Side-chain replacements in a minibinder against cofilin

The target was cofilin from sordariomyceta.

Target sequence: MSQSGVQVDPECRRAFDKLMSRQLRYIIYKLSDDFKEIVIESTSEGATENYDEFREKLVNAQTKSASGAISKGPRYAVYDFEYKLASGEGSRNKVTFIAWSPDDAGIKSKMVYASSKEALKRSLSGIAVELQANEQDDIEYEQIIKTVSKGTAA

Starting binder sequence: SDSEIAQENMMKMLKAFDEFMEEIEKSGKGYKDATEEQKEELARRLVNAFKEIEEKYKEEMSPKLRKNMENLLRAIFEVLGVEQFFDKLMN

Predicted complex (target, then binder):
């Protein structure tokens, strides 16, 4: 049941299942232009770590208004973070949901993304961590790893 | 259905925001320039829209749907920077 009434494209769950089976590293989701559906925008090409590519896609995400004006836009994303424990006990994976809502994104799109988030999350079972990100520093790698690992990363 | 009620509610919220922005933009201003009084007025319009949907569907409105719509309104208030009016206006 969606708070905004948005529909979730079944491909969103299918891509997530690939990520959970280690076939993908990340998925970026968006709302359709009419705000009625959540769809895949892009995925990683495989499971290889590529945080720089992922971050650039979020930073460059755009929304086009009805008038044709282009502005920064929100996105949802899932990234499978892998990090080594400071304790030396090996590595951990944390499948992380990121709500990217840049402070300078259009307000209407921020309203719709905020109200549609739970519908997508309910379709994606197995999320270990949820993050709200509003500025580029929130998705800088060292900062996000500290958050995701709760300070246990090396 | 619950999904159709939720969608109608969301469309009313977006319409209320659009109407508010038309008023603000007549003076050449953006949302960042809205006064505290203007922000409280927007918050009031959104709560009124919520109450209209609640009344329109009072016989179909389950406690779960009502809670979901309230959570949506609170999320919208947070995006708009008007969460300080939520408790006052919802009572």
């Amino acid at each position: 049941m969606s708070q905004s009434g948005v529909q979730v494209d079944p491909e969103c769950r299918r891509a997530f299942d690939k990520l959970m089976s280690r076939q993908l590293r990340y998925i970026i989701y968006k709302l359709s232009d009419d705000f009625k559906e959540i769809v895949i925008e892009s995925t990683s090409e495989g499971a290889t770590e590529n945080y720089d590519e992922f971050r650039e896609k979020l930073v460059n995400a755009q929304t086009k208004s009805a008038s044709g004006a282009i502005s920064k836009g929100p996105r949802y994303a899932v990234y499978d973070f892998e990090y080594k424990l400071a304790s030396g006990e090996g590595s951990r994976n944390k499948v992380t949901f990121i709500a990217w809502s840049p402070d300078d994104a259009g307000i209407k799109s921020k309203m719709v993304y905020a109200s549609s988030k739970e519908a997508l999350k309910r379709s994606l079972s197995g999320i270990a961590v949820e993050l709200q990100a509003n500025e580029q520093d929130d998705i800088e790698y060292e900062q996000i790893i500290k958050t995701v690992s709760k300070g246990t990363a090396a | 259905s619950d999904s159709e009620i939720a969608q109608e509610n969301m469309m009313k919220m977006l319409k209320a925001f659009d109407e508010f922005m038309e008023e603000i933009e007549k003076s050449g201003k953006g949302y960042k320039d809205a006064t505290e009084e203007q922000k409280e007025e927007l918050a009031r319009r959104l709560v009124n829209a919520f109450k209209e949907i609640e009344e329109k569907y009072k016989e179909e409105m389950s406690p779960k749907l009502r809670k979901n719509m309230e959570n949506l309104l609170r999320a919208i208030f947070e995006v708009l920077g008007v969460e300080q009016f939520f408790d006052k206006l919802m009572n």

All structures and outcomes described here were predicted by computation, and none was measured experimentally.

Round 1 combined F17V and L72Y, and versus the starting design the variant was predicted to bind far worse. In helix 1 of the binder, Phe17 had rested against target Ile107, Lys108 and Met111, whereas the smaller valine reached only Met111. In helix 3, Tyr72 kept the leucine's contact with target Ser115 but lost Gln3 and Ser4. Either loss could have contributed, and the starting design remained the current lead.

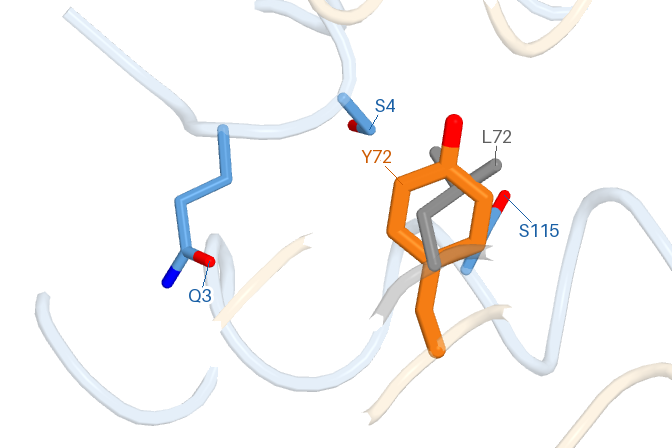
L72Y beside target Gln3, Ser4 and Ser115, with the old side chain in gray, the new one in orange and target residues in blue. Here and below, any dashes link polar atoms that lie close in one sampled model; the description keeps to bonds found in a majority of the models.

Round 2 paired M13L with F17M in helix 1, and engagement with the target was expected to be impaired. Binder Met13 had only grazed target Met111, and Leu13 made no stable contact. Met17 retained only target Ile107, while binder Leu80 moved from Met111 to Ile107. A flexible methionine may have covered this patch less well than an aromatic ring, although the replacements were not separated. Neither was kept.

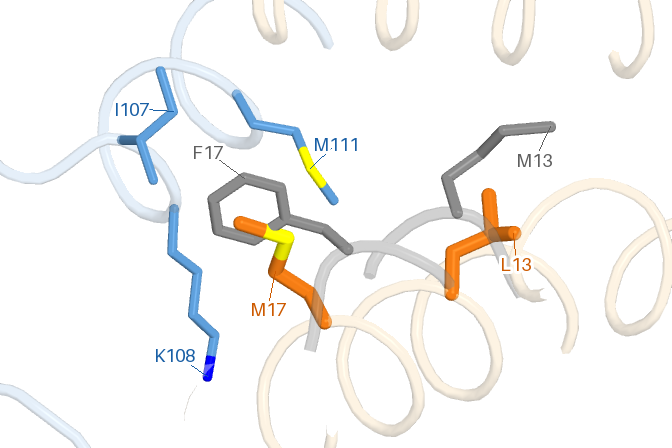
F17M and M13L with target Ile107, Lys108 and Met111.

In round 3, the variant carrying Q7F and L72T, set against the current lead, was modelled as a stronger binder. Gln7 in binder helix 1 had touched only Gly5 of the target, whereas Phe7 lay against Ser4, Gly5 and Lys36. Thr72 kept target Ser115 but gave up Gln3 and Ser4. The ring plausibly helped by spanning two target loops, but the gain could be assigned only to the pair. Both replacements were carried forward.

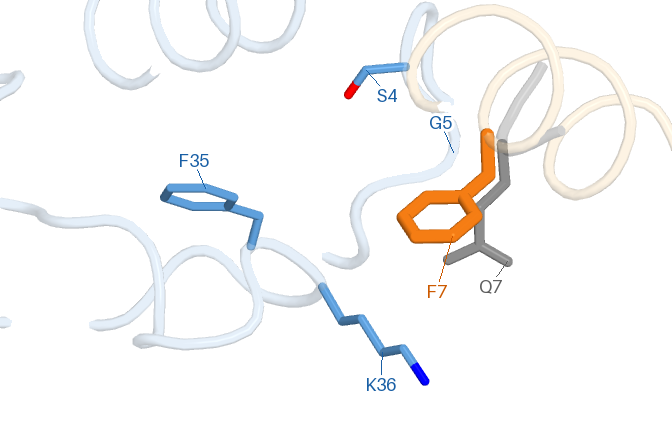
Q7F with target Ser4, Gly5, Phe35 and Lys36.

Round 4 introduced F7I and V79R, which made the design far inferior to the current lead in predicted binding. Ile7 merely brushed target Ser4 and Gly5 and no longer reached Lys36. In binder helix 3, Val79 had leaned on target Lys110. Arg79 hydrogen-bonded to target Ser101 and formed a salt bridge with Asp103, but also brought its positive charge close to Lys110. Repulsion, loss of the ring at position 7, or both may have outweighed the new bonds, and the pair was dropped.

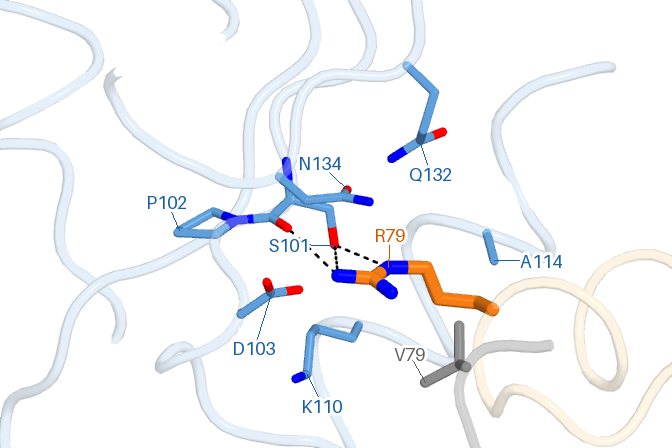
V79R among target residues including Ser101, Asp103, Lys110 and Ala114.

With S1Q introduced in round 5, the computed affinity held steady. Neither serine nor glutamine at the binder's N-terminus made a lasting contact with the target, and Ser1 was retained.

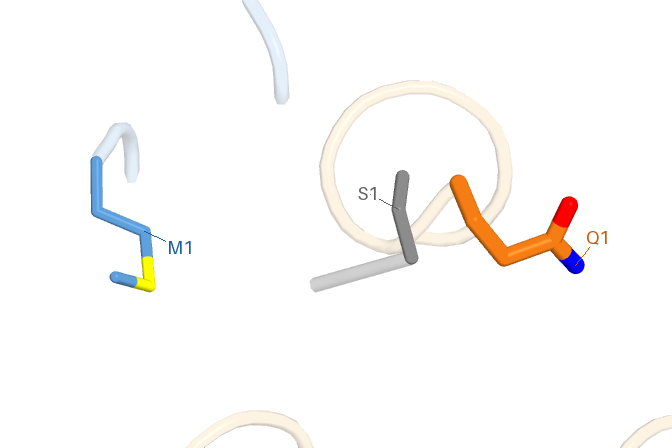
S1Q with target Met1.

Round 6 tested V79W, which was predicted to bind far worse than the current lead. The variant could not be placed reliably on the target, so its contacts offered no explanation. The indole may simply have been too bulky for the space that valine occupied beside target Lys110. It was not adopted.

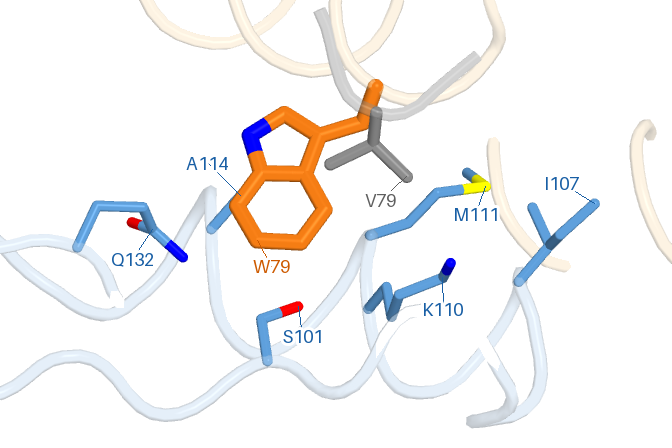
V79W among target residues including Ile107, Lys110, Met111 and Ala114.

When the binder took on F17E in round 7, its modelled engagement with the target was preserved. Like phenylalanine, Glu17 contacted target Ile107, Lys108 and Met111. The binder also shifted, bringing its Met21 onto target Ile107 and its Val79 against Ser101, with a hydrogen bond from the Val79 backbone to target Lys110. These additions may have compensated for the missing ring. The current lead kept Phe17.

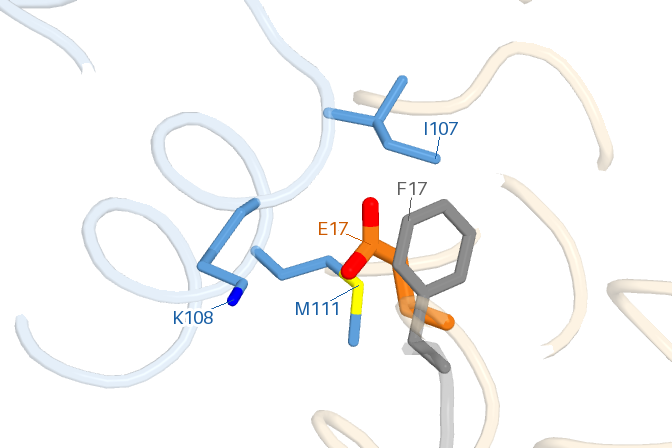
F17E with target Ile107, Lys108 and Met111.

The N9L variant of round 8 was predicted to be about equivalent to the current lead as a binder. Position 9 lay in binder helix 1, but neither side chain engaged the target consistently, and the replacement was left out.

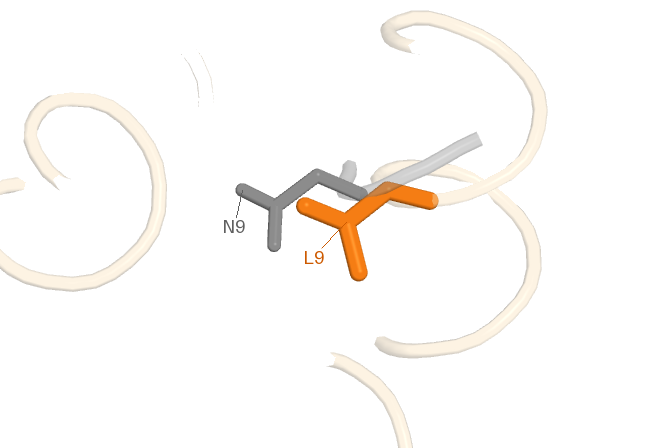
N9L, with no target residue near enough to be drawn.

In round 9, F17L made the binder inferior to the current lead in terms of computed binding. Leu17 held target Lys108 and Met111 but lost Ile107. Binder Leu80 again moved from Met111 to Ile107, and binder Met13 settled against Met111. Since glutamate had been tolerated, reaching Ile107 and Met111 together appeared to matter more here than hydrophobicity alone. Phe17 stayed.

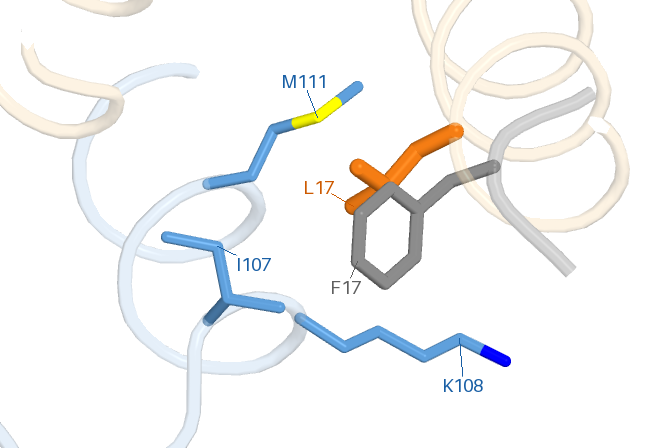
F17L with target Ile107, Lys108 and Met111.

With T72Y introduced in round 10, the predicted affinity was essentially unchanged. Thr72 had touched only target Ser115, while Tyr72 also lay against Gln3 and Ser4 and hydrogen-bonded to the Gln3 backbone and to Arg122. The contacts did not explain the lack of a gain, and Thr72 was retained. This tolerance of tyrosine pointed to F17V as the likelier liability in round 1, although the surrounding sequence differed.

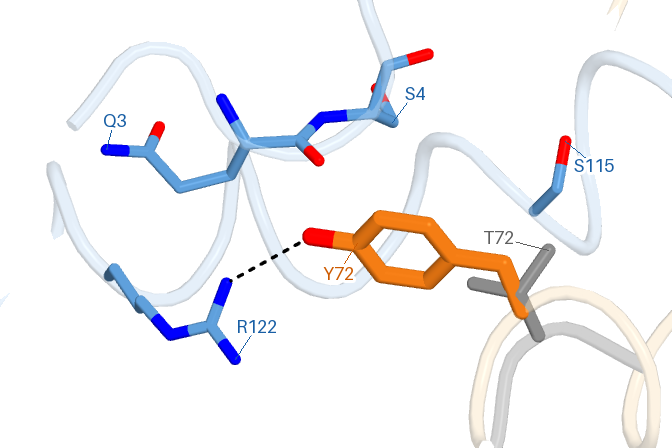
T72Y with target Gln3, Ser4, Ser115 and Arg122.

Round 11 combined M10S in helix 1 with A75F in helix 3, and versus the current lead the variant was expected to bind worse. Binder Met10 had covered target Val112, whereas Ser10 contacted Ser115 and hydrogen-bonded to its backbone. Ala75 had only skimmed target Ala114, while Phe75 pressed against Ser101, Ala114 and Gln132. The binder changed position, and its Thr72 lost Ser115. Lost hydrophobic packing or displacement by the larger ring could have been responsible, and both replacements were discarded.

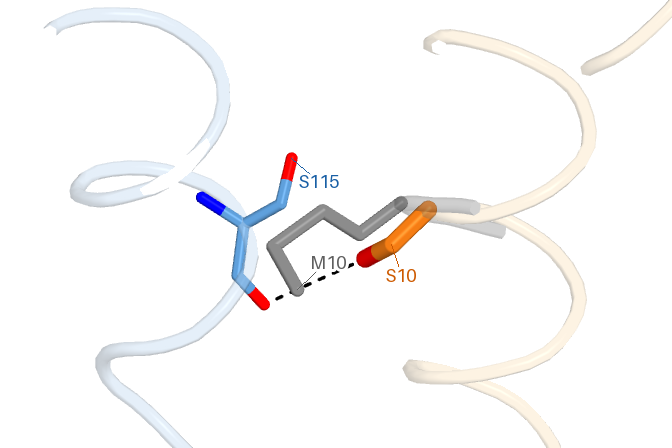
M10S with target Ser115, the old binder superimposed on the new pose.

When the binder took on V79K in round 12, its engagement was predicted to be impaired. Lys79 reached target Met111 and Ala114 in addition to Lys110. Elsewhere, the binder gained contacts with target Phe35, Met1 and Gln3, while its Thr72 lost Ser115. As with arginine, a positive charge near Lys110 may have cost more than the extra packing returned. Lysine was not kept.

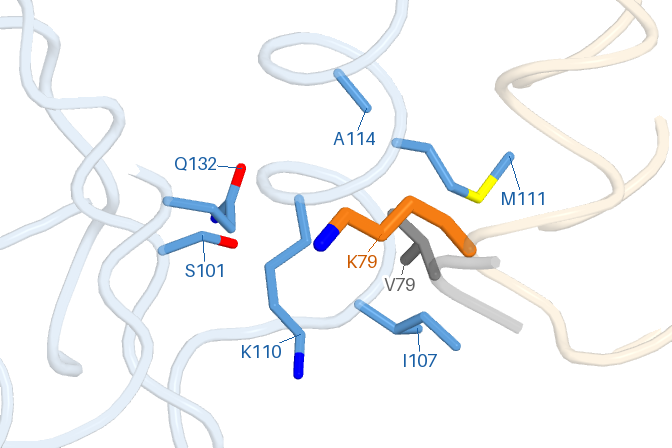
V79K among target residues including Lys110, Met111 and Ala114.

The V79I variant of round 13, set against the current lead, was computed to be a stronger binder. Ile79 kept target Lys110 and added Met111, while binder Leu80 lost Met111 and binder Asn68 gained target Glu118. One extra carbon probably improved the nonpolar fit without the charge of lysine or arginine or the bulk of tryptophan. V79I joined the current lead.

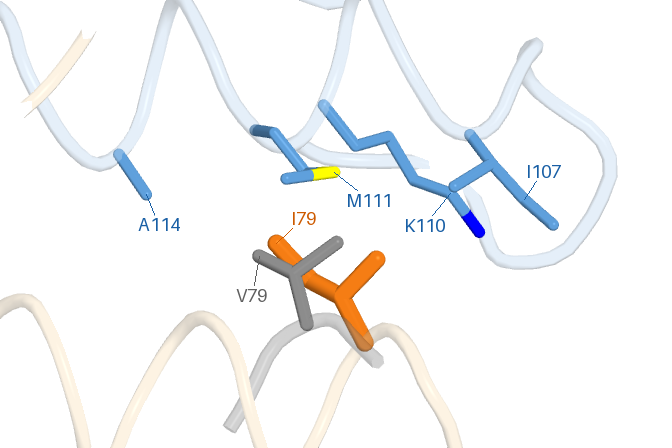
V79I with target Ile107, Lys110, Met111 and Ala114.

In round 14, I76F in helix 3 made the binder superior to the current lead in predicted binding. Ile76 had contacted target Met111, and Phe76 spanned both Met111 and Ser115. The binder shifted so that its Phe7 formed a backbone-to-backbone hydrogen bond with target Ser4 and lay against Phe35 and Lys36. Binder Glu4, Met10 and Leu14 lost contact with target Ser4, Ser115 and Met111, respectively. The benefit may therefore have come from the new seating as well as from the ring itself. I76F was carried forward.

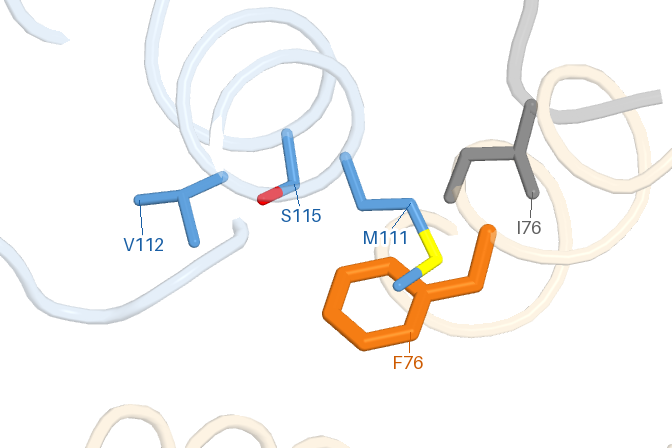
I76F with target Met111, Val112 and Ser115.

With K12F introduced in round 15, the modelled affinity stayed about level. Neither residue at this position in binder helix 1 had a persistent partner on the target, and Lys12 remained.

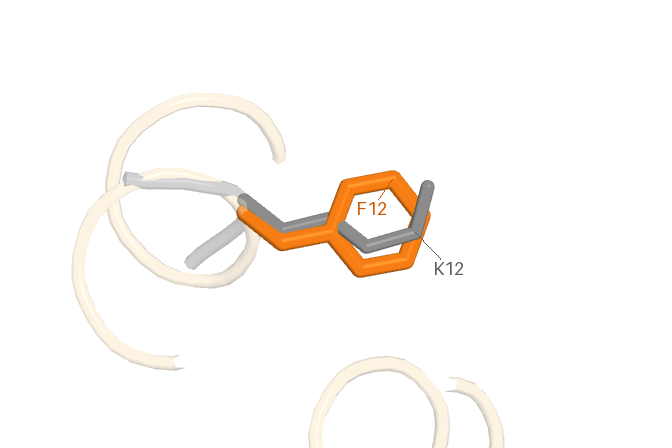
K12F, with no target residue near enough to be drawn.

Round 16 paired F17Y with N71S, and the variant was predicted to bind about as well as the current lead. Tyr17 preserved the ring's contacts with target Ile107 and Met111, and Ser71 in binder helix 3 touched target Gln3 as asparagine had. Neither replacement was adopted.

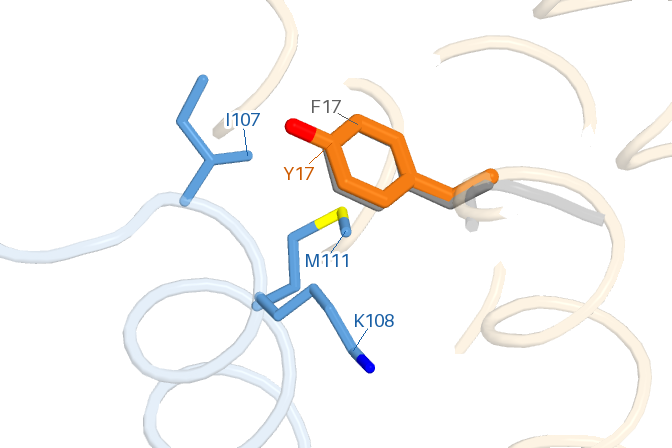
F17Y with target Ile107, Lys108 and Met111.

The best design overall was that of round 14, carrying Q7F, L72T, I76F and V79I. It was predicted to bind far better than the starting design, and its interface was modelled with confidence.

Final binder sequence: SDSEIAFENMMKMLKAFDEFMEEIEKSGKGYKDATEEQKEELARRLVNAFKEIEEKYKEEMSPKLRKNMENTLRAFFEILGVEQFFDKLMN

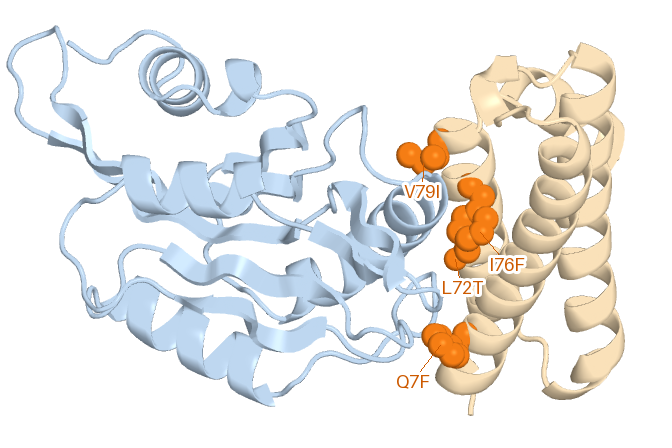
The whole final complex, with the target in pale blue, the binder in pale orange and the side chains that differ from the start as orange spheres.

Taken together, the predictions favored a binder that laid mostly nonpolar side chains over the target's helical surface from Ile107 to Ser115 while also holding the neighboring loops. On binder helix 1, this meant an aromatic ring at position 7 against target Gly5, Val6, Phe35 and Lys36, and a residue at 17 that reached both Ile107 and Met111, as phenylalanine, tyrosine and, in a shifted pose, glutamate did. Binder Met10 and Leu14 covered target Val112, and Asp18 formed a salt bridge with Lys108, although none of these was varied alone.

On binder helix 3, the predictions favored phenylalanine at 76 and the medium-sized, uncharged isoleucine at 79, both meeting target Met111 alongside binder Leu80. Position 72 accepted threonine or tyrosine, each able to hydrogen-bond to the target's N-terminal backbone. The predictions disfavored positive charge or great bulk at 79, side chains at 17 that lost either Ile107 or Met111, and the combination of M10S with A75F. Replacements at the noncontacting binder positions 1, 9 and 12 offered no predicted benefit.